The target is the UPF0146 protein HA275_00930 from a Halobacteriales archaeon: MHSDSTTSLLSILRPFKRLVEVGIGSRFDVAHSLSENRIIVATDIHQCNPPDGVQFVLDDICDPLLDLYSKADIIYALNLPPELHQPTLNVALQVKSKFLFTTLGNDFPEIPVRIETTPGETIYWALE

The starting design is a 63-residue minibinder: NKFNLKGLNPDDQELVAVTEFIQRVRREYEEAEGRPIPKKELSRLASPFVEEVRRQQAAAARQ

Co-folded model of the target and the binder:
Amino acid sequence: MHSDSTTSLLSILRPFKRLVEVGIGSRFDVAHSLSENRIIVATDIHQCNPPDGVQFVLDDICDPLLDLYSKADIIYALNLPPELHQPTLNVALQVKSKFLFTTLGNDFPEIPVRIETTPGETIYWALE
Amino acid sequence: NKFNLKGLNPDDQELVAVTEFIQRVRREYEEAEGRPIPKKELSRLASPFVEEVRRQQAAAARQ
Repeated sequence: MHSDSTTSLLSILRPFKRLVEVGIGSRFDVAHSLSENRIIVATDIHQCNPPDGVQFVLDDICDPLLDLYSKADIIYALNLPPELHQPTLNVALQVKSKFLFTTLGNDFPEIPVRIETTPGETIYWALE
Repeated sequence: NKFNLKGLNPDDQELVAVTEFIQRVRREYEEAEGRPIPKKELSRLASPFVEEVRRQQAAAARQ
């Protein structure tokens, strides 16, 4: 059984076939569920160990290996720190990917977004 | 088999291939050199690899 957050994120992300999660950290449930029938790459500046099916690559979104992102249908980031909003947008623009993210509690978007409110999350759409 | 290649389009294949390439090059370099591969060197290696993947896909599409 998924939380409201996971349910909302899966509902939004499920239509995409090639996804890259930036800053996966220690939360694997969304990527793991998506990986059952689609391609998920996860990146972070720290080594992480997501479940099988999620391909993890160490990468700094502020100095990215662009080829990791170049075929993404969507780049997404959960609880994205404010200082990473613009760098991640820059990558998504360069590779022509969609881009959405969520933030921690009191953090607000540092870049232009459309807001989508769901039962479990406030979703910030930076590139549609 | 992690992915069914029969069901993968060229963009799917490229993402899987480049991800696996980067993982392999990092592993092999660290084993041989005892330190992480420099980012600039990894980028230099990845670019031609991606171009070759795309070249092979274009050739296959003309069959």

The site spans strand residues of the target, including Arg18, Ile39, Val41 and Gln55 through Leu58, and a stretch of loop and helix from Asp63 to Lys71. The binder lays its first helix across this surface, while its second helix reaches the target's Asp63, Leu65 and Asp67. All structures and binding outcomes here are computed rather than measured.

## Variant 1: Glu14Leu + Arg26Asn

In the binder's first helix, Glu14 rests against the target's Lys71, while Arg26 touches Leu58 and hydrogen-bonds to its backbone. With Glu14Leu + Arg26Asn, the binder is predicted to grip far worse. No reliable pose emerges. Losing an acid beside a lysine could hurt, as could asparagine's short reach, but the two can't be separated.

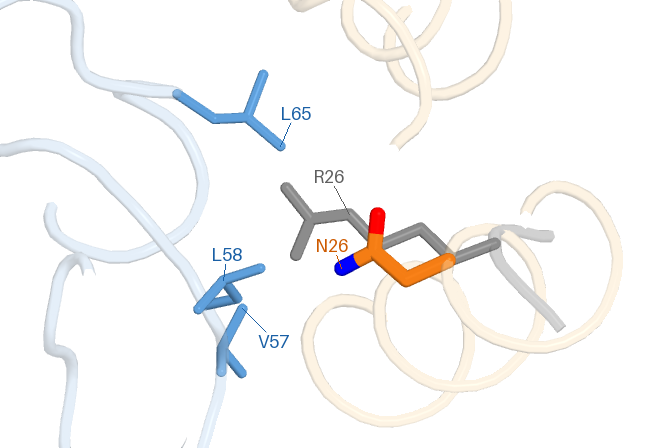
Arg26Asn near the target's Val57, Leu58 and Leu65, with the old side chain gray, the new one orange and target residues blue. Each close-up shows one of several predicted models, with close polar atoms joined by dashes; only those that persist from model to model count as bonds in the text.

## Variant 2: Val16Ala

The binder's Val16, also in the first helix, sits against the target's Ile39. Under Val16Ala, the modelled interface becomes much weaker, and the binder's placement is uncertain. Alanine is probably too small to maintain that hydrophobic contact.

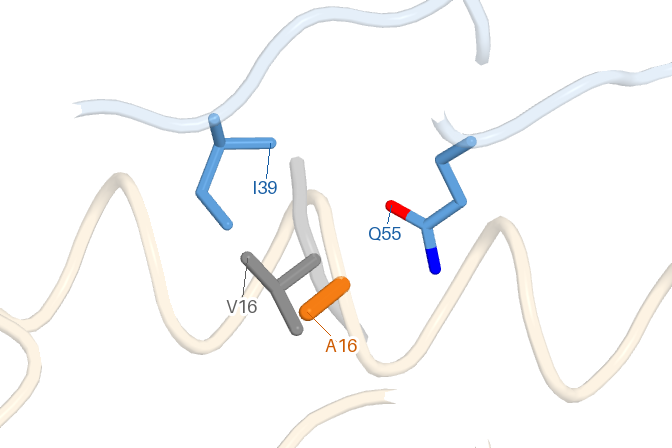
Val16Ala beside the target's Ile39 and Gln55.

## Variant 3: Leu8Tyr

Leu8, in the binder's opening loop, only grazes the target's Ile39. Leu8Tyr is predicted to hinder binding severely. Yet the tyrosine settles against Ile39, and binder Thr19 picks up target Val57. These added contacts don't explain the loss.

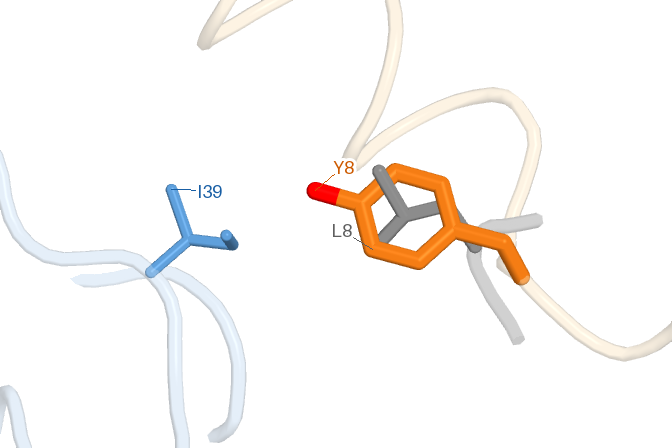
Leu8Tyr with the target's Ile39.

## Variant 4: Val18Ile + Lys39Arg

The binder's Val18 touches the target's Asp67. Its Lys39, in the second helix, lies against Leu65 and holds Asp63 through a salt bridge and a backbone hydrogen bond. Per the model, Val18Ile + Lys39Arg probably lowers affinity sharply, and no convincing pose remains. Both mutations preserve chemistry but add bulk, so either might disturb a close fit.

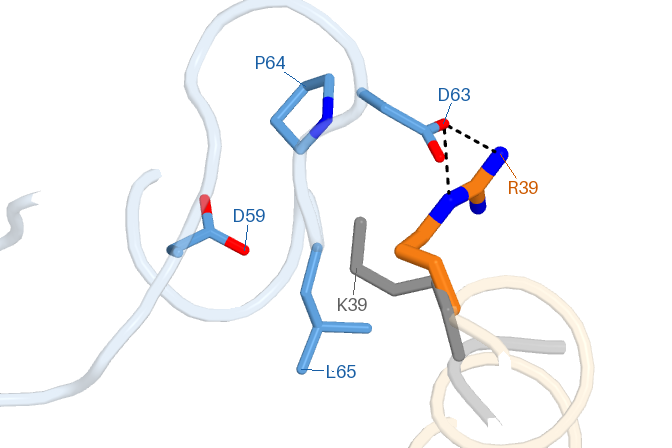
Lys39Arg near the target's Asp59, Asp63, Pro64 and Leu65.

## Variant 5: Asp11Glu + Glu14Gln

The binder's Asp11 forms salt bridges with the target's Arg18 and Lys71, and Glu14 also touches Lys71. For Asp11Glu + Glu14Gln, we'd expect binding far weaker than the running best's. The complex can't be placed with confidence. Lengthening one acid and neutralizing the other may spoil the match to this positive patch.

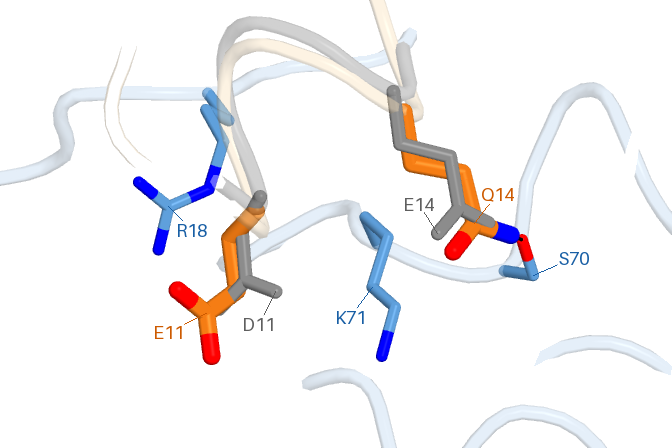
Asp11Glu + Glu14Gln by the target's Arg18, Ser70 and Lys71.

## Variant 6: Leu42Ala

From the binder's second helix, Leu42 meets the target's Leu65. For Leu42Ala, the model reports badly impaired binding and no dependable pose. Trimming the leucine likely uncovers Leu65, and may also loosen the binder's own helix packing.

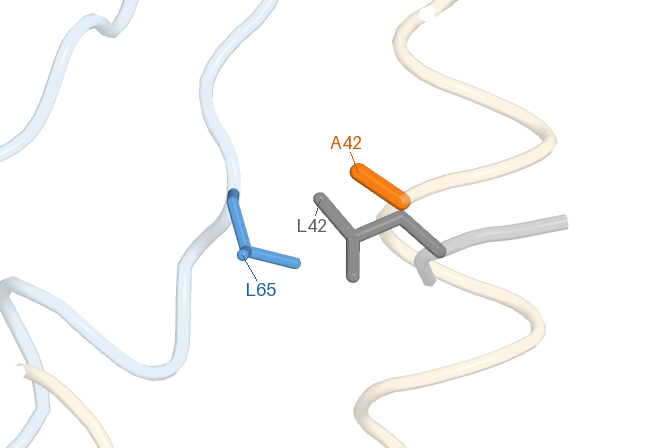
Leu42Ala opposite the target's Leu65.

## Variant 7: Arg26Ile

This time the binder's Arg26, which bonds to the backbone of target Leu58, changes alone. With Arg26Ile, the predicted grip is far worse. Isoleucine merely brushes the target's Val57, and although binder Thr19 gains Val41, binder Lys39 slips off Leu65. The likely cost is the hydrogen bond, which a hydrocarbon side chain cannot make.

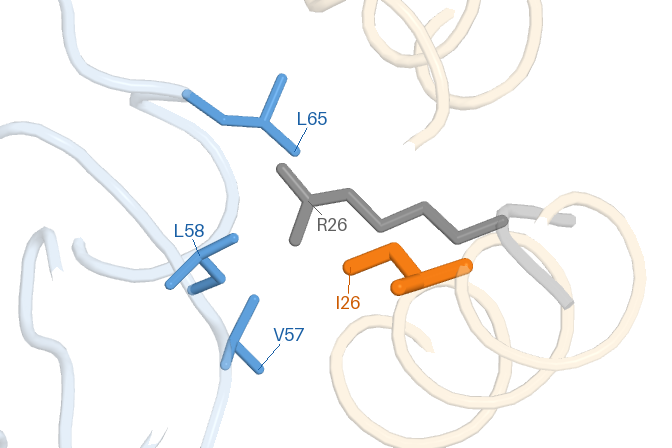
Arg26Ile near the target's Val57, Leu58 and Leu65.

## Variant 8: Arg26Gln

The same arginine, with its hold on the target's Leu58, now becomes an amide. Under Arg26Gln, the modelled interface becomes stronger. Glutamine keeps the backbone hydrogen bond, while binder Thr19 gains the target's Val41 and binder Ala46 gains Leu65. A smaller donor that still reaches may let both helices settle closer; asparagine, tried only in a pair, may fall short. This variant becomes the running best.

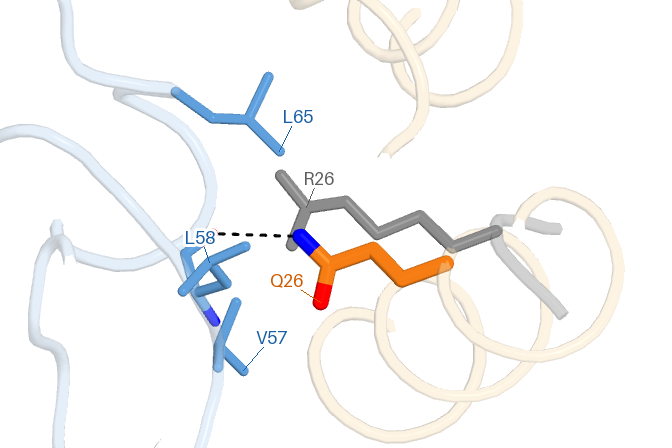
Arg26Gln near the target's Val57, Leu58 and Leu65.

## Variant 9: Leu15Gln

Leu15, in the binder's first helix, nestles among the target's Arg18, Ile39 and Val41. Leu15Gln is expected to hinder binding greatly. Glutamine still reaches Ile39 and Val41, but neither it nor binder Asp11 packs against Arg18. A polar amide probably suits this greasy pocket poorly.

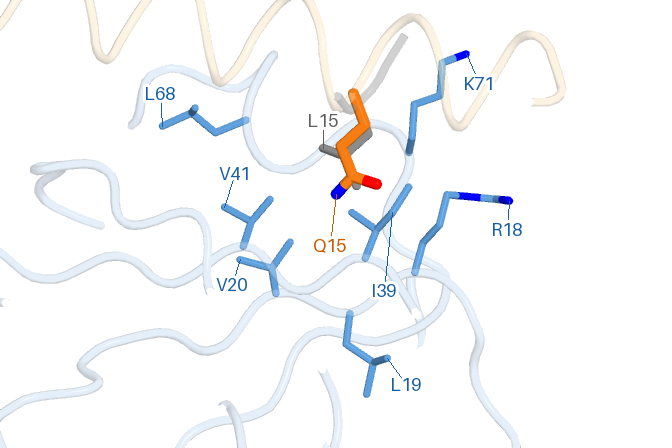
Leu15Gln among target residues including Arg18, Ile39 and Val41.

## Variant 10: Leu15Phe + Glu20Leu

The binder's Leu15 occupies that pocket, while its Glu20 has no consistent target partner. Per the model, Leu15Phe + Glu20Leu probably boosts affinity. Phenylalanine keeps leucine's contacts and adds the target's Val20 and Lys71, while Leu20 just skims Gln55. Binder Asp11 loses its salt bridge to Arg18. A fuller pocket is a plausible explanation, though this variant can't apportion the credit. Both mutations join Gln26 in the running best.

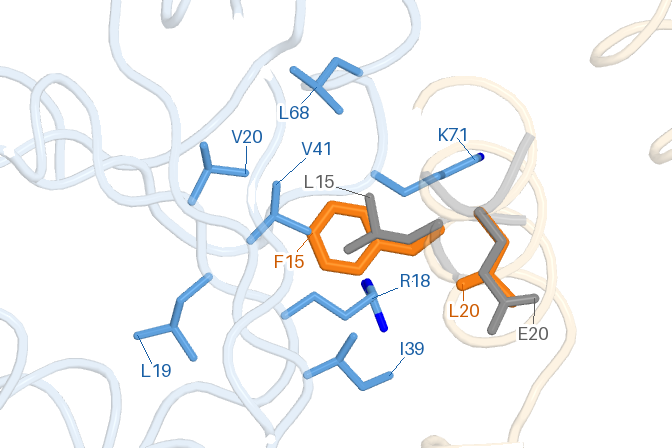
Leu15Phe + Glu20Leu, with target residues including Arg18, Val20, Ile39, Val41 and Lys71.

## Variant 11: Gln23Arg

In the running best, binder Gln23 hydrogen-bonds to the target's Gln55 and the backbone of Phe56. For Gln23Arg, we'd expect binding on par with the running best's. Arginine keeps both bonds and leans on Gln55 and Val57, while binder Pro36 reaches Leu58. Either long donor seems adequate, and Gln23 stays.

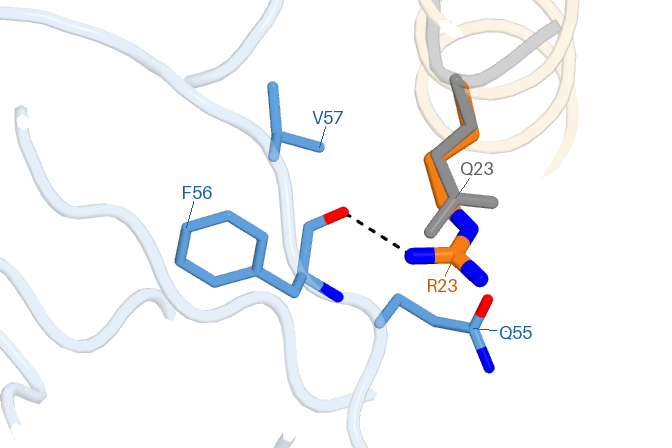
Gln23Arg along the target's Gln55, Phe56 and Val57.

## Variant 12: Leu20Phe

The binder's Leu20 makes only glancing contact with the target's Gln55. Modelling Leu20Phe leaves binding essentially unaltered. The ring does lie against Gln55, but covering a polar residue at the rim probably earns little. Leu20 stays.

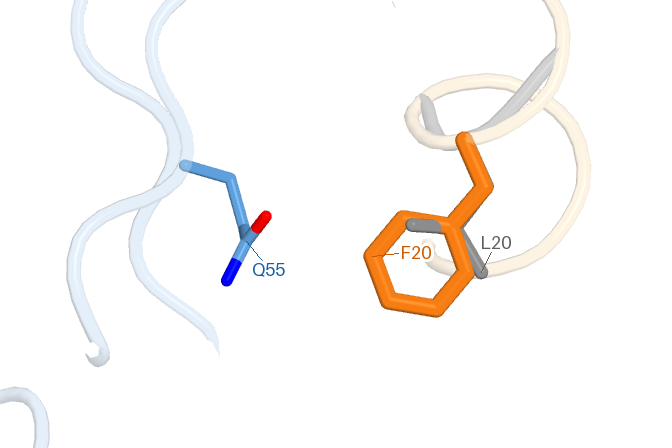
Leu20Phe beside the target's Gln55.

## Variant 13: Phe15Ile

The binder's Phe15 touches the target's Arg18, Val20, Ile39, Val41 and Lys71. With Phe15Ile, the binder is predicted to grip far worse. Isoleucine misses Val20 and Lys71. Binder Asp11 regains its salt bridge to Arg18, while Asp12 loses one to Lys17. Being hydrophobic is apparently not enough, as this smaller, branched side chain fills less of the pocket.

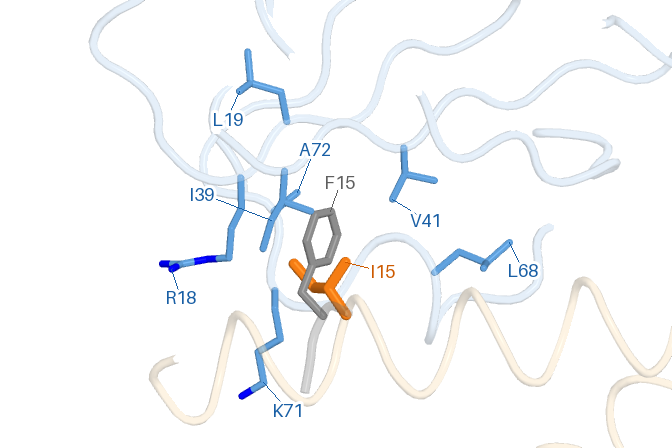
Phe15Ile among target residues including Arg18, Ile39, Val41 and Lys71.

## Variant 14: Phe15Tyr

Here the binder's pocket-filling ring gains a hydroxyl. Under Phe15Tyr, the computed interface becomes much weaker. Tyrosine contacts the target's Leu68 and hydrogen-bonds to its backbone, but gives up Arg18 and Val20. Binder Asp11 and Glu14 stop packing against Lys71, and binder Val18 leaves Asp67. Accommodating the hydroxyl seems to shift the ring and its neighbors, costing more than the new bond repays.

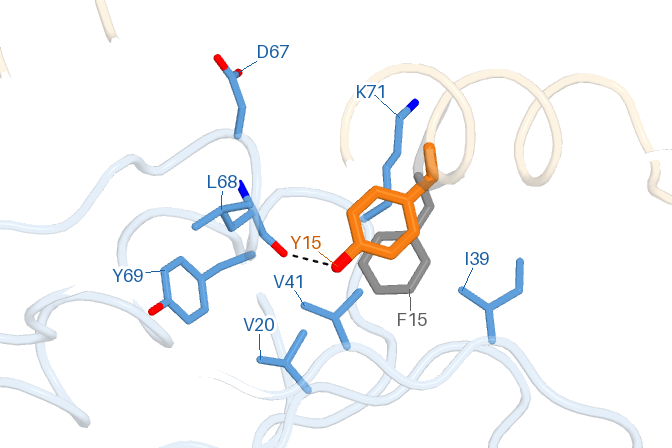
Phe15Tyr with target residues including Val20, Asp67, Leu68 and Lys71.

## Variant 15: Phe3Tyr

Phe3, in the binder's opening loop, rests on the target's Ile39 and Gln55. Phe3Tyr is predicted to be roughly binding-neutral. Tyrosine makes no lasting target contact, which suggests the original ring contributes little. Phe3 stays.

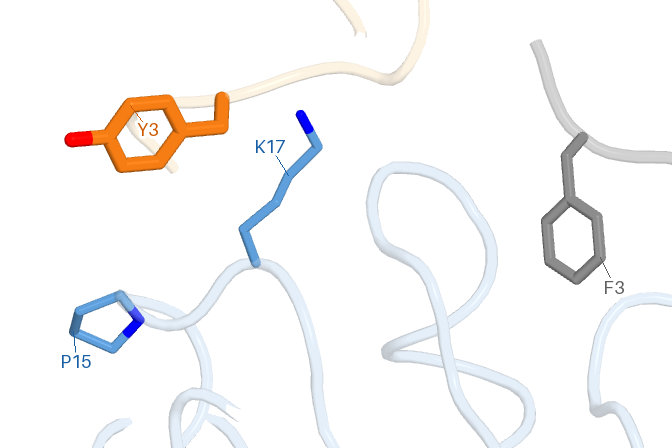
Phe3Tyr near the target's Pro15 and Lys17, with the old binder laid onto the new pose.

## Variant 16: Asp11Asn + Phe15Leu

The binder's Asp11 pairs with the target's Lys71, which Phe15 also touches from the pocket. Per the model, Asp11Asn + Phe15Leu probably lowers affinity. Asparagine touches Arg18 and Lys71 without a salt bridge, and leucine loses Val20 and Lys71. The missing charge, the emptier pocket or both could be responsible.

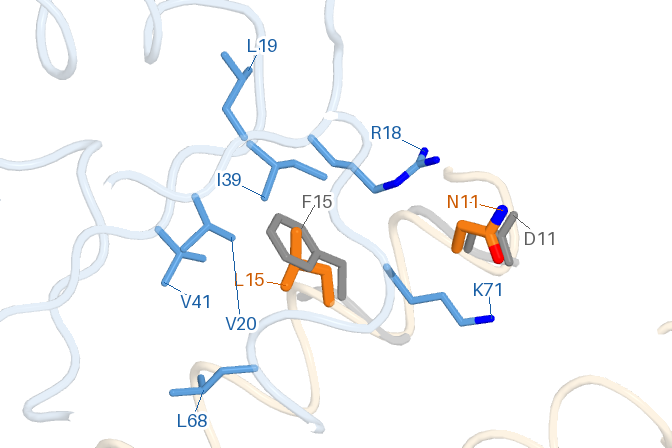
Asp11Asn + Phe15Leu, with target residues including Arg18, Val20 and Lys71.

## Variant 17: Phe3Val

The binder's Phe3, on target Ile39 and Gln55, now loses its ring altogether. For Phe3Val, we'd expect binding about equal to the running best's. Valine keeps only Gln55, which binder Asn1 now touches too. This loop position again looks forgiving, and the running best is unchanged.

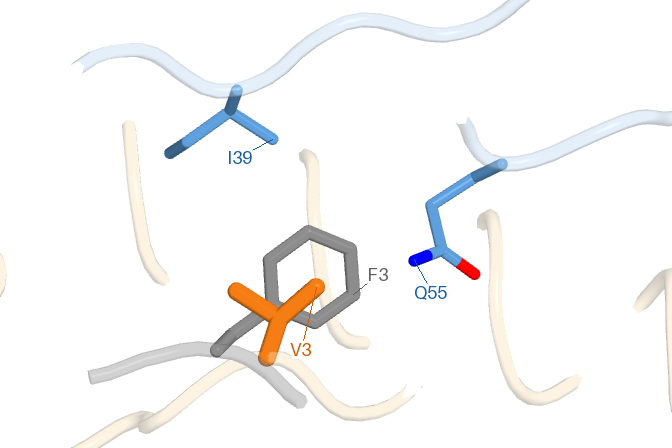
Phe3Val beside the target's Ile39 and Gln55.

## Variant 18: Phe15Tyr + Leu42Met

The binder's Phe15 fills the pocket at target Val20, and its Leu42 covers Leu65. For Phe15Tyr + Leu42Met, the model reports heavily impaired binding. Methionine retains Leu65, and binder Lys39 gains contact with Asp63. Tyrosine again trades Arg18 and Val20 for Leu68, while binder Asp11 and Glu14 stop packing against Lys71 and Thr19 leaves Val41. Since Phe15Tyr alone does similar predicted damage, it is the likelier cause.

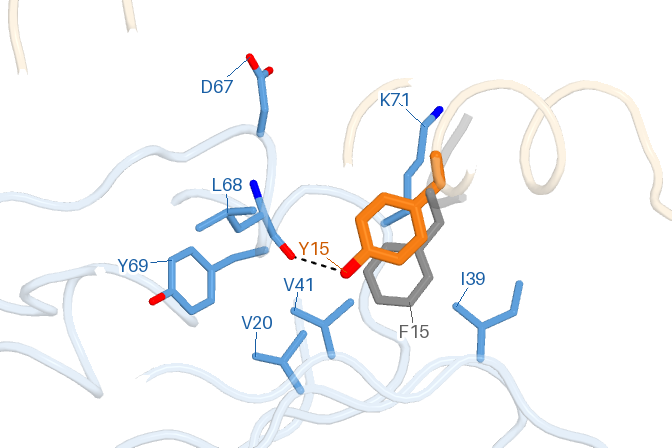
Phe15Tyr with target residues including Val20, Ile39, Val41 and Leu68.

## What this target wants

The best design overall is variant 10, carrying Leu15Phe + Glu20Leu + Arg26Gln. It has a confidently modelled interface and is predicted to bind far better than the starting design.

Its sequence is: NKFNLKGLNPDDQEFVAVTLFIQRVQREYEEAEGRPIPKKELSRLASPFVEEVRRQQAAAARQ

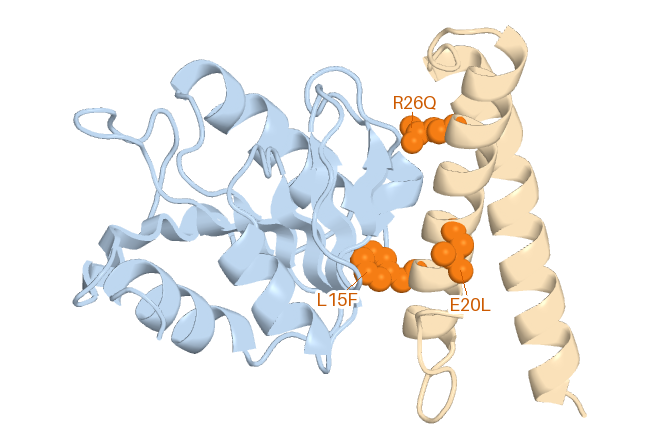
The final complex, with the target pale blue, the binder pale orange and the side chains that differ from the start as orange spheres.

The predictions favor phenylalanine at binder position 15, filling the pocket lined by the target's Arg18, Val20, Ile39, Val41 and Lys71. They also favor enough hydrophobic bulk at binder positions 16 and 42 to cover the target's Ile39 and Leu65.

Along the target's strand, they favor side chains that can donate hydrogen bonds to the backbone: glutamine or arginine at binder position 23 for Phe56, and glutamine at 26 for Leu58. Keeping binder Asp11 and Glu14 near the target's Lys71 looks prudent, as does keeping binder Val18 and Lys39, though these were only changed in pairs. Binder positions 3 and 20 tolerate the hydrophobic and aromatic swaps tried.

The modelled results argue against glutamine, isoleucine or tyrosine at binder position 15, alanine at 16 or 42, isoleucine at 26 and tyrosine at 8.